Mutating a nanobody against a bacterial thioesterase domain-containing protein

A phenylalanine in a loop, near a strand rich in glutamates, marks the site that a nanobody faces on this bacterial thioesterase domain-containing protein. All structures and binding effects here are computed, not measured.

Target sequence: MNDTLKERLGLFGQHGYDRSLVGMEVLEAEGGRARARLPVGEPVQNLGGALHGGAVATLVDVVGTLAIMTADREGRPGVSTDLNVSWFSPAPGDSTVLVEATVLKSGRTLAFVQVDIRREKDGVLVAQGRMTKFLS

Starting nanobody: EVQLVESGGGLVQAGGSLRLSCAASGFTFSVNNMGWYRQAPGKQRVVVASINLFGNTDYPDSVKGRFTISRDNAKNTVYLQMNSLKPEDTAVYYCAKLLFGGPKPAHWGQGTQVTVSS

Predicted structure:
Amino acid sequence: MNDTLKERLGLFGQHGYDRSLVGMEVLEAEGGRARARLPVGEPVQNLGGALHGGAVATLVDVVGTLAIMTADREGRPGVSTDLNVSWFSPAPGDSTVLVEATVLKSGRTLAFVQVDIRREKDGVLVAQGRMTKFLS
Amino acid sequence: EVQLVESGGGLVQAGGSLRLSCAASGFTFSVNNMGWYRQAPGKQRVVVASINLFGNTDYPDSVKGRFTISRDNAKNTVYLQMNSLKPEDTAVYYCAKLLFGGPKPAHWGQGTQVTVSS
């Protein structure tokens, strides 16, 4: 990894597409688990004012990757080979979601994570995702 | 409640050094990105250092090589080592808890004054 790439990775949450998760706060990141909260503010809303389906997919990717990095001895972020998301309920624009990623398996070459997204106020399941990472 | 308390500011001669400290409480320090910002008189508050939860750092060109941010997760403290200080570094320095995607931090400290005399 060259020095320029290291410097860019040092801006986790502050560079590139991860910035689209405006206002997200990481609550926990250890032992193959990551937890975060995201206010459903205007930048992450769809046209109806609820949490955008694309933002949900980005949450799965970003928070899931963080969980995988905490499970891996070398902290490798890997590259996504598969990402699946099911959407169940909206998260309204004046709400906050809790995002919980749990590594299901972390092997030598592949890691698997599940990500649950729930409304903070009442615990309603907004979405659930699965992601597979290739660890090089 | 999030609290950020800066210390270590003061008056220093050009070419000198200062070390700022920021004691943090009210949130899980170790998993949050932190930064130092400064505001010179009549200017906007701008970032001068950031450090992520993995310990990776970033600096604007104006201070790169002279300023070093570090963190001690056991003490919930972030530091800014400032070397080779110049009169143009004179500003109020703020510790900040960063969130994703915003140009503005979620929380600021009250600031500590750094004055560099020539």

Residues are numbered sequentially along each chain, not by an antibody scheme. Each step mutates the nanobody's binding loops (CDR1, CDR2 and CDR3) and is compared with the running best, initially the starting design. Mutations carry forward only where stated.

Q: Val31 in CDR1 lies against the target strand from Val26 to Ala29, and Gly101 in CDR3 shares a backbone hydrogen bond with target Gly13. What does Val31Tyr + Gly101Trp do?

A: Predicted affinity is far lower. No reliable binding pose emerges, and the effects of the two bulky rings cannot be separated.

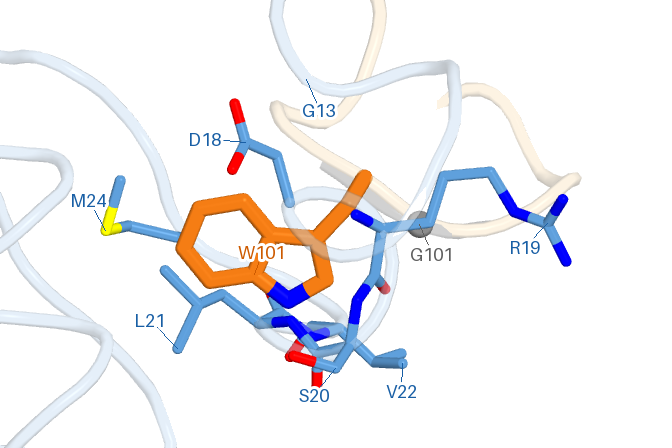
Gly101Trp overlaid on the earlier pose near target Gly13 and Asp18, with the old side chain gray, the new one orange and target residues blue. Each close-up shows one of several predicted models, with close polar atoms joined by dashes; the text goes by what most predictions agree on, which may be fewer bonds.

Q: What about Gly101Lys alone, at the same bond to target Gly13?

A: It comes out far behind in the prediction, with its placement uncertain. Glycine may allow a close approach or backbone shape that lysine cannot.

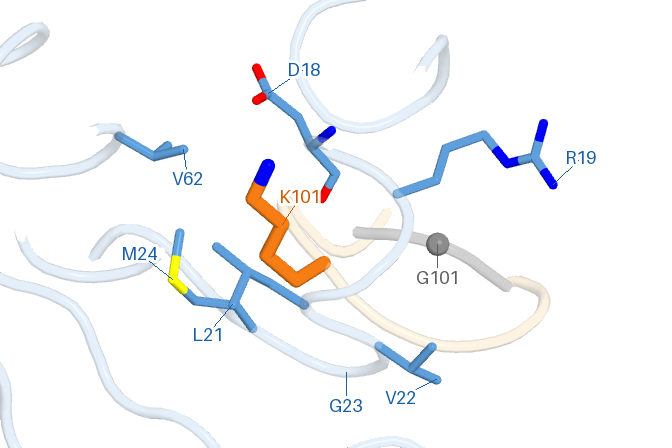
Gly101Lys overlaid on the earlier pose near target Asp18 and Arg19.

Q: Leu53 in CDR2 rests on target Phe12. How does Leu53Val fare?

A: Predicted binding is reduced. The new contacts are unclear, but the shorter valine may cover the ring less well.

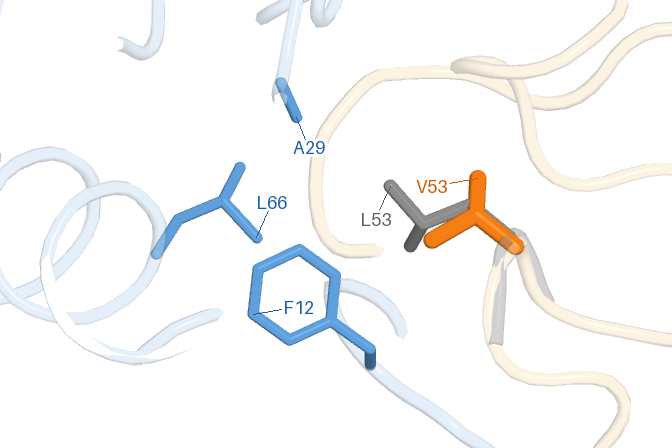
Leu53Val overlaid on the earlier pose near target Phe12 and Leu66.

Q: Phe100 in CDR3 nestles among target Phe12, Gly13, Asp18, Leu21, Met24 and Val62, bonding backbone to backbone with Gly23 and Met24. What follows from Phe100Met?

A: Predicted affinity is lower, with no dependable structure. Methionine is hydrophobic too, but a flexible chain probably fills this pocket less well than a flat ring.

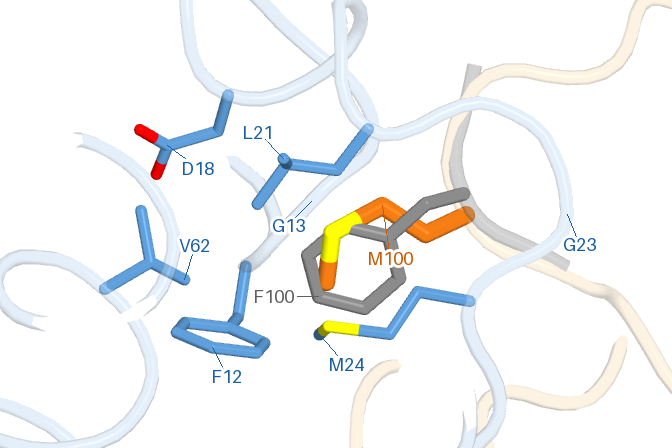
Phe100Met among target Phe12, Leu21, Met24 and Val62.

Q: Ser50 in CDR2 grazes target Leu11. What happens when it changes along with the pocket residue, in Ser50Ile + Phe100Val?

A: The pair comes out behind in the prediction and cannot be placed with confidence. Valine may leave the pocket partly empty, though the isoleucine could contribute.

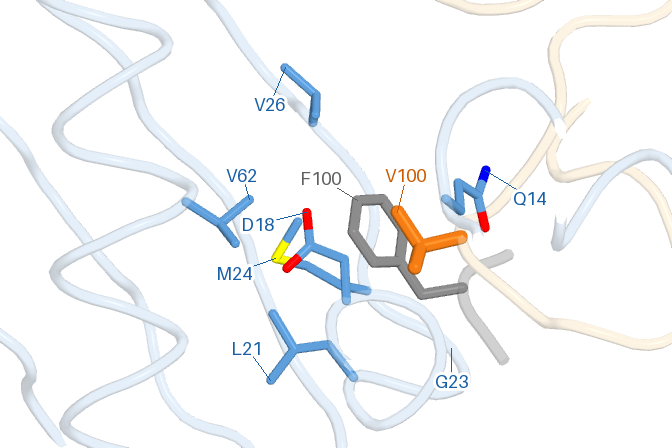
Phe100Val among target Leu21, Met24 and Val62.

Q: How does Leu53Val + Phe100Gln fare, changing two side chains that touch target Phe12?

A: Predicted binding is greatly reduced, and the pose is unresolved. The loss exceeds that of Leu53Val alone, suggesting that a polar amide suits the largely hydrophobic pocket poorly.

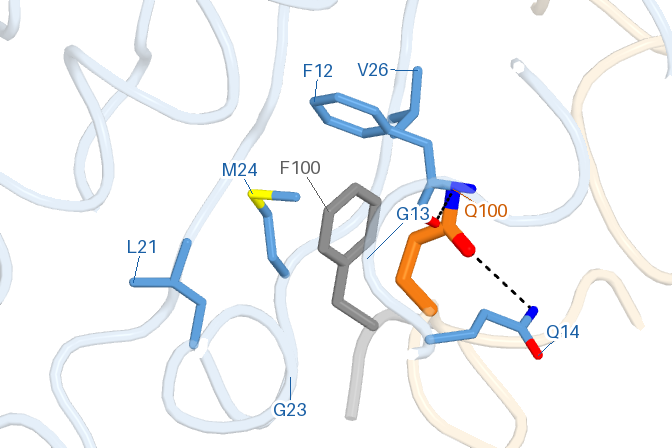
Phe100Gln among target Phe12, Leu21 and Met24.

Q: What does Gly101Leu do, putting a hydrophobic side chain at the bond to target Gly13?

A: Predicted affinity is lower. No trustworthy pose shows why, but with lysine also behind, limited room or backbone strain seems likelier than charge alone.

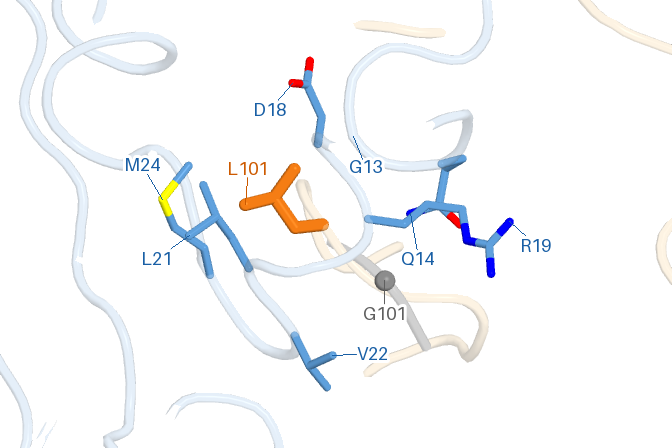
Gly101Leu overlaid on the earlier pose near target Gly13 and Gln14.

Q: Phe100 occupies the pocket, while Pro105 in CDR3 has no lasting target contact. What comes of Phe100Trp + Pro105Ala?

A: The variant comes out behind in the prediction, its contacts uncertain. Tryptophan may be too large, or losing proline may loosen the loop.

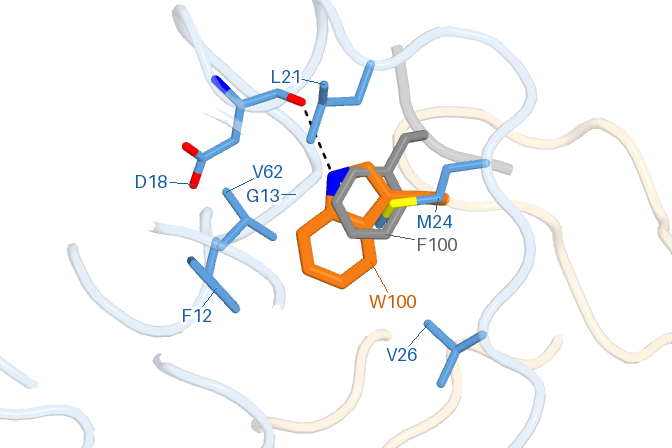
Phe100Trp among target Phe12, Met24 and Val62.

Q: Gly101 bonds to target Gly13, and its neighbor Gly102 brushes target Gln14. What about Gly101Arg + Gly102Glu?

A: Predicted affinity is much lower, without a settled pose. Two long, charged side chains may disrupt a turn that relies on glycine.

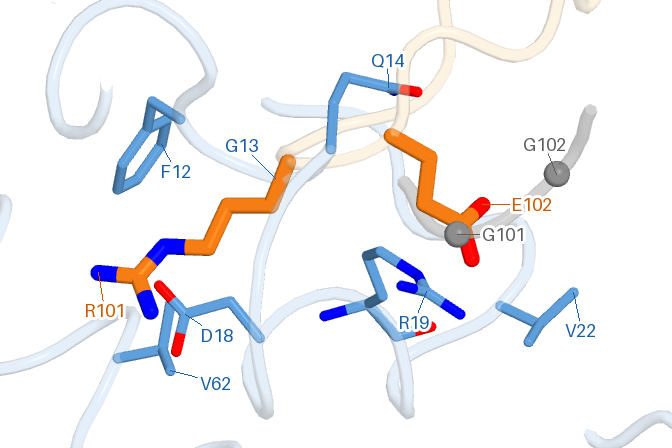
Gly101Arg + Gly102Glu overlaid on the earlier pose near target Gly13, Gln14 and Asp18.

Q: Asn56 in CDR2 lightly contacts target Leu9 and Gly10. What does Asn56Gly do?

A: Predicted binding is improved, and this becomes the running best. Gly56 only grazes target Lys6, but the nanobody's Phe54 now lies against target Leu9. Glycine's flexibility may help the loop settle.

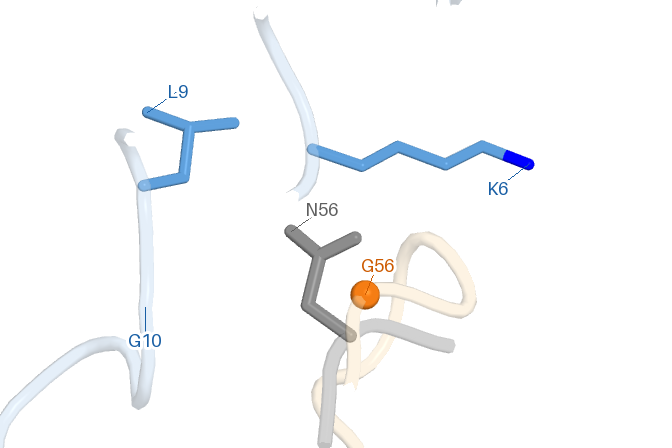
Asn56Gly near target Lys6, Leu9 and Gly10.

Q: Val31 lies along the target strand, and Asn52 in CDR2 now hydrogen-bonds to the backbone of target Gly10. How does Val31Tyr + Asn52Trp fare?

A: It comes out far behind in the prediction, with no convincing pose. Either large ring could crowd the interface.

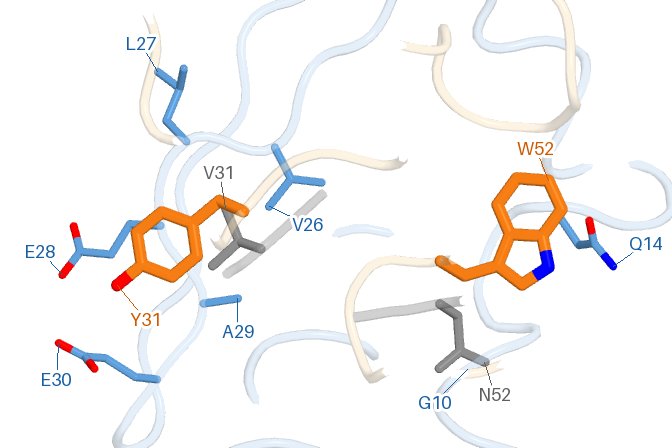
Val31Tyr + Asn52Trp near target Gly10, Gln14 and Val26 to Glu30.

Q: Thr28 in CDR1 just reaches target Leu27. What follows from Thr28Ile?

A: Predicted affinity is lower. Ile28 still only skims Leu27, while nanobody Val31 loses its contact there, and Asn33 and Leu53 lose theirs with target Phe12. Replacing the hydroxyl with hydrocarbon may shift how the loops sit.

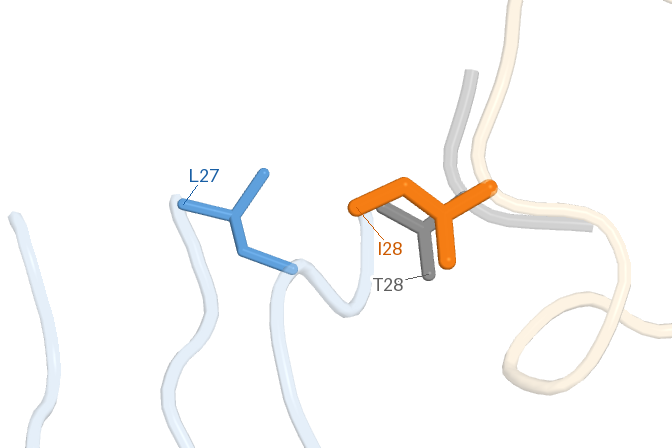
Thr28Ile beside target Leu27.

Q: Ser30 in CDR1 has no consistent target contact, and Asn52 bonds to target Gly10. What does Ser30Arg + Asn52Asp do?

A: Predicted affinity is far higher, and both mutations join Asn56Gly in the running best. Arg30 forms a salt bridge with target Glu30 and a hydrogen bond to the Ala29 backbone. Asp52 forms a salt bridge with target Arg8, rests against Leu11 and Phe12, and bonds to the Phe12 backbone, although nanobody Phe54 loses target Leu9. Pairing opposite charges probably explains the gain, but neither mutation can be credited alone.

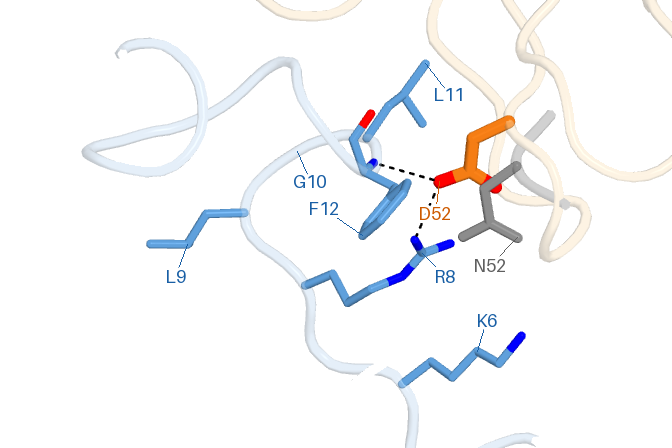
Asn52Asp near target Arg8, Leu11 and Phe12.

Q: Val31 now touches target Val26, Leu27 and Ala29. What about Val31His?

A: Predicted binding is reduced. His31 adds contact with target Glu28 and bonds to the Leu27 and Ala29 backbones. However, nanobody Thr28 and Asn32 lose their hydrogen bonds to the strand, and Lys97 loses its packing against target Glu25. The ring seems to gain contacts at its neighbors' expense.

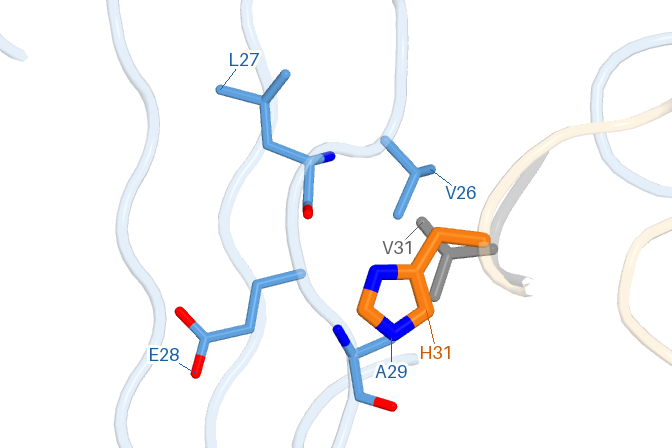
Val31His beside target Val26 to Ala29.

Q: Asp52 engages target Arg8, Leu11 and Phe12. How does Asp52Trp fare?

A: Predicted affinity is far lower. Trp52 leans on target Gln14 instead, the salt bridge is gone, and nanobody Asn33, Asp58 and Leu99 lose contacts with the same target loop. A large neutral ring probably both forfeits the charge pairing and displaces nearby residues.

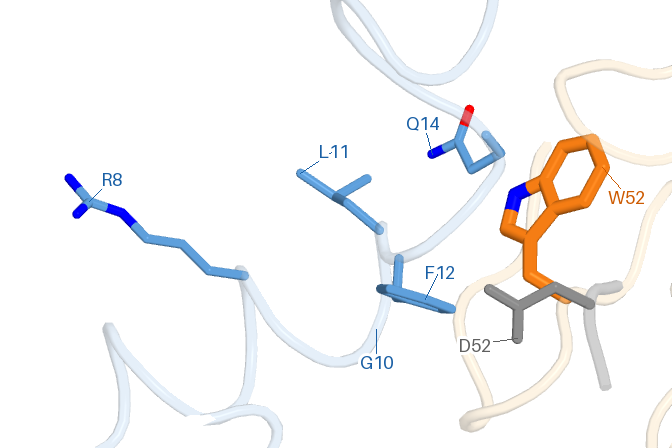
Asp52Trp near target Arg8, Phe12 and Gln14.

Q: Arg30 bonds with target Ala29 and Glu30, while Phe54 in CDR2 covers target Phe12 and the helical Leu66 and Met69. What comes of Arg30His + Phe54Glu?

A: The pair falls far behind in the prediction and has no reliable placement. The shorter, mostly neutral histidine may lose the salt bridge, and glutamate would bring charge to a hydrophobic patch. Their shares are unknown.

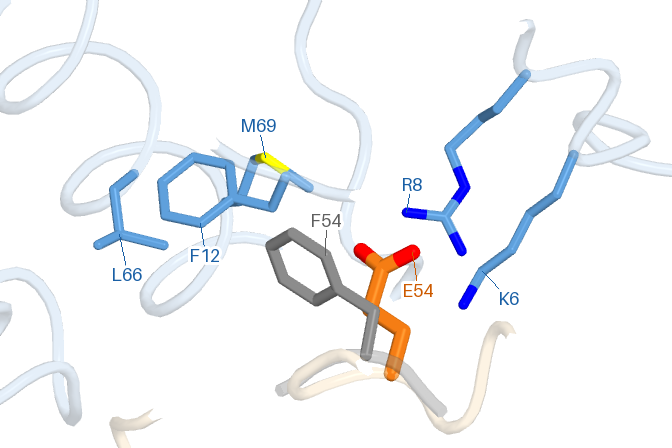
Phe54Glu overlaid on the earlier pose near target Phe12, Leu66 and Met69.

Q: Asp58 in CDR2 sits against target Leu11. What does Asp58Glu do?

A: Predicted binding is essentially unchanged, so Asp58 stays. Glu58 keeps the same contact, suggesting room for either acid.

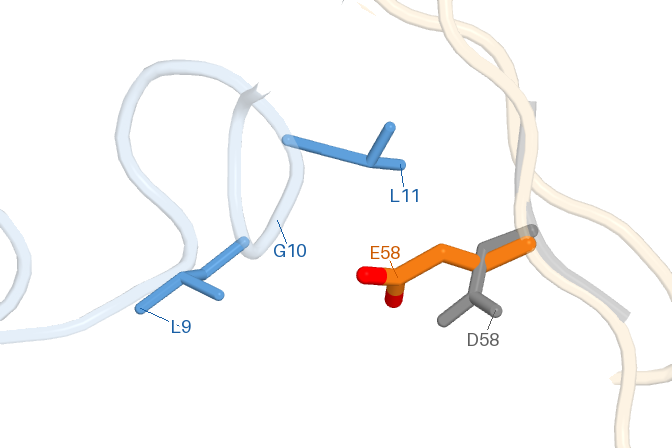
Asp58Glu beside target Leu9, Gly10 and Leu11.

Q: Leu53 still rests on target Phe12. How does Leu53Val fare in the present running best?

A: Predicted binding is sharply reduced. Val53 still touches Phe12, but Arg30 loses its salt bridge and Val31 loses target Val26, while nanobody Thr28 shifts along the strand and Lys97 gains a hydrogen bond to it. The shorter, branched side chain may tilt the nanobody, with effects beyond its own loop.

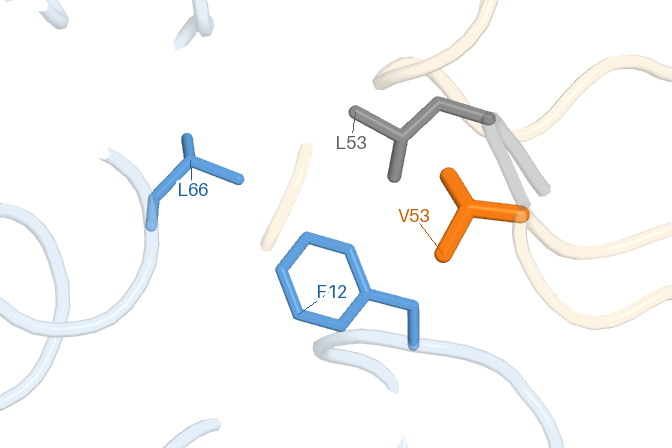
Leu53Val near target Phe12 and Leu66.

The best design overall carries Ser30Arg + Asn52Asp + Asn56Gly. Its predicted affinity is far higher than the starting nanobody's, and its interface is modelled with confidence.

Final nanobody: EVQLVESGGGLVQAGGSLRLSCAASGFTFRVNNMGWYRQAPGKQRVVVASIDLFGGTDYPDSVKGRFTISRDNAKNTVYLQMNSLKPEDTAVYYCAKLLFGGPKPAHWGQGTQVTVSS

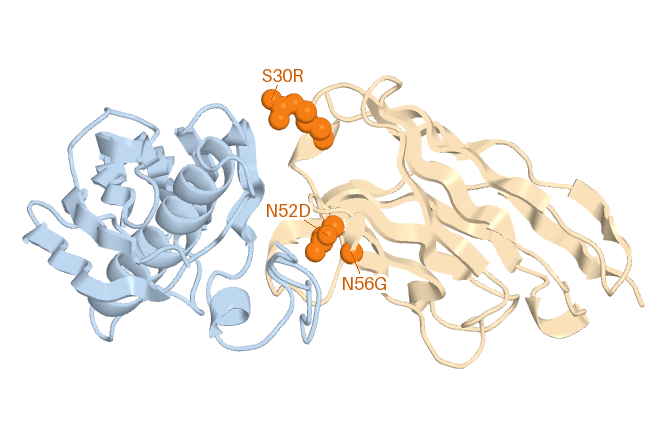
The final complex, with the target pale blue, the nanobody pale orange and the side chains that differ from the start as orange spheres.

Against this target, the predictions favor a hydrophobic center: the nanobody's Phe100 in the pocket, and Leu53 and Phe54 around target Phe12. They favor a compact Val31 along the strand, and glycine at binder positions 56 and 101. Around that center they favor matched charges, with Arg30 and Asp52 together facing target Glu30 and Arg8, while position 58 accepts either acid. Nanobody Lys97 also pairs with target Glu25, and Asn32, Asn33 and Leu99 supply hydrogen bonds, though no step tests these four.

The predictions weigh against bulky rings at binder positions 31 and 52, large side chains at 101, isoleucine at 28, valine at 53 and replacing Phe100. Less certainly, they also disfavor a negative charge at 54, where the target surface is hydrophobic.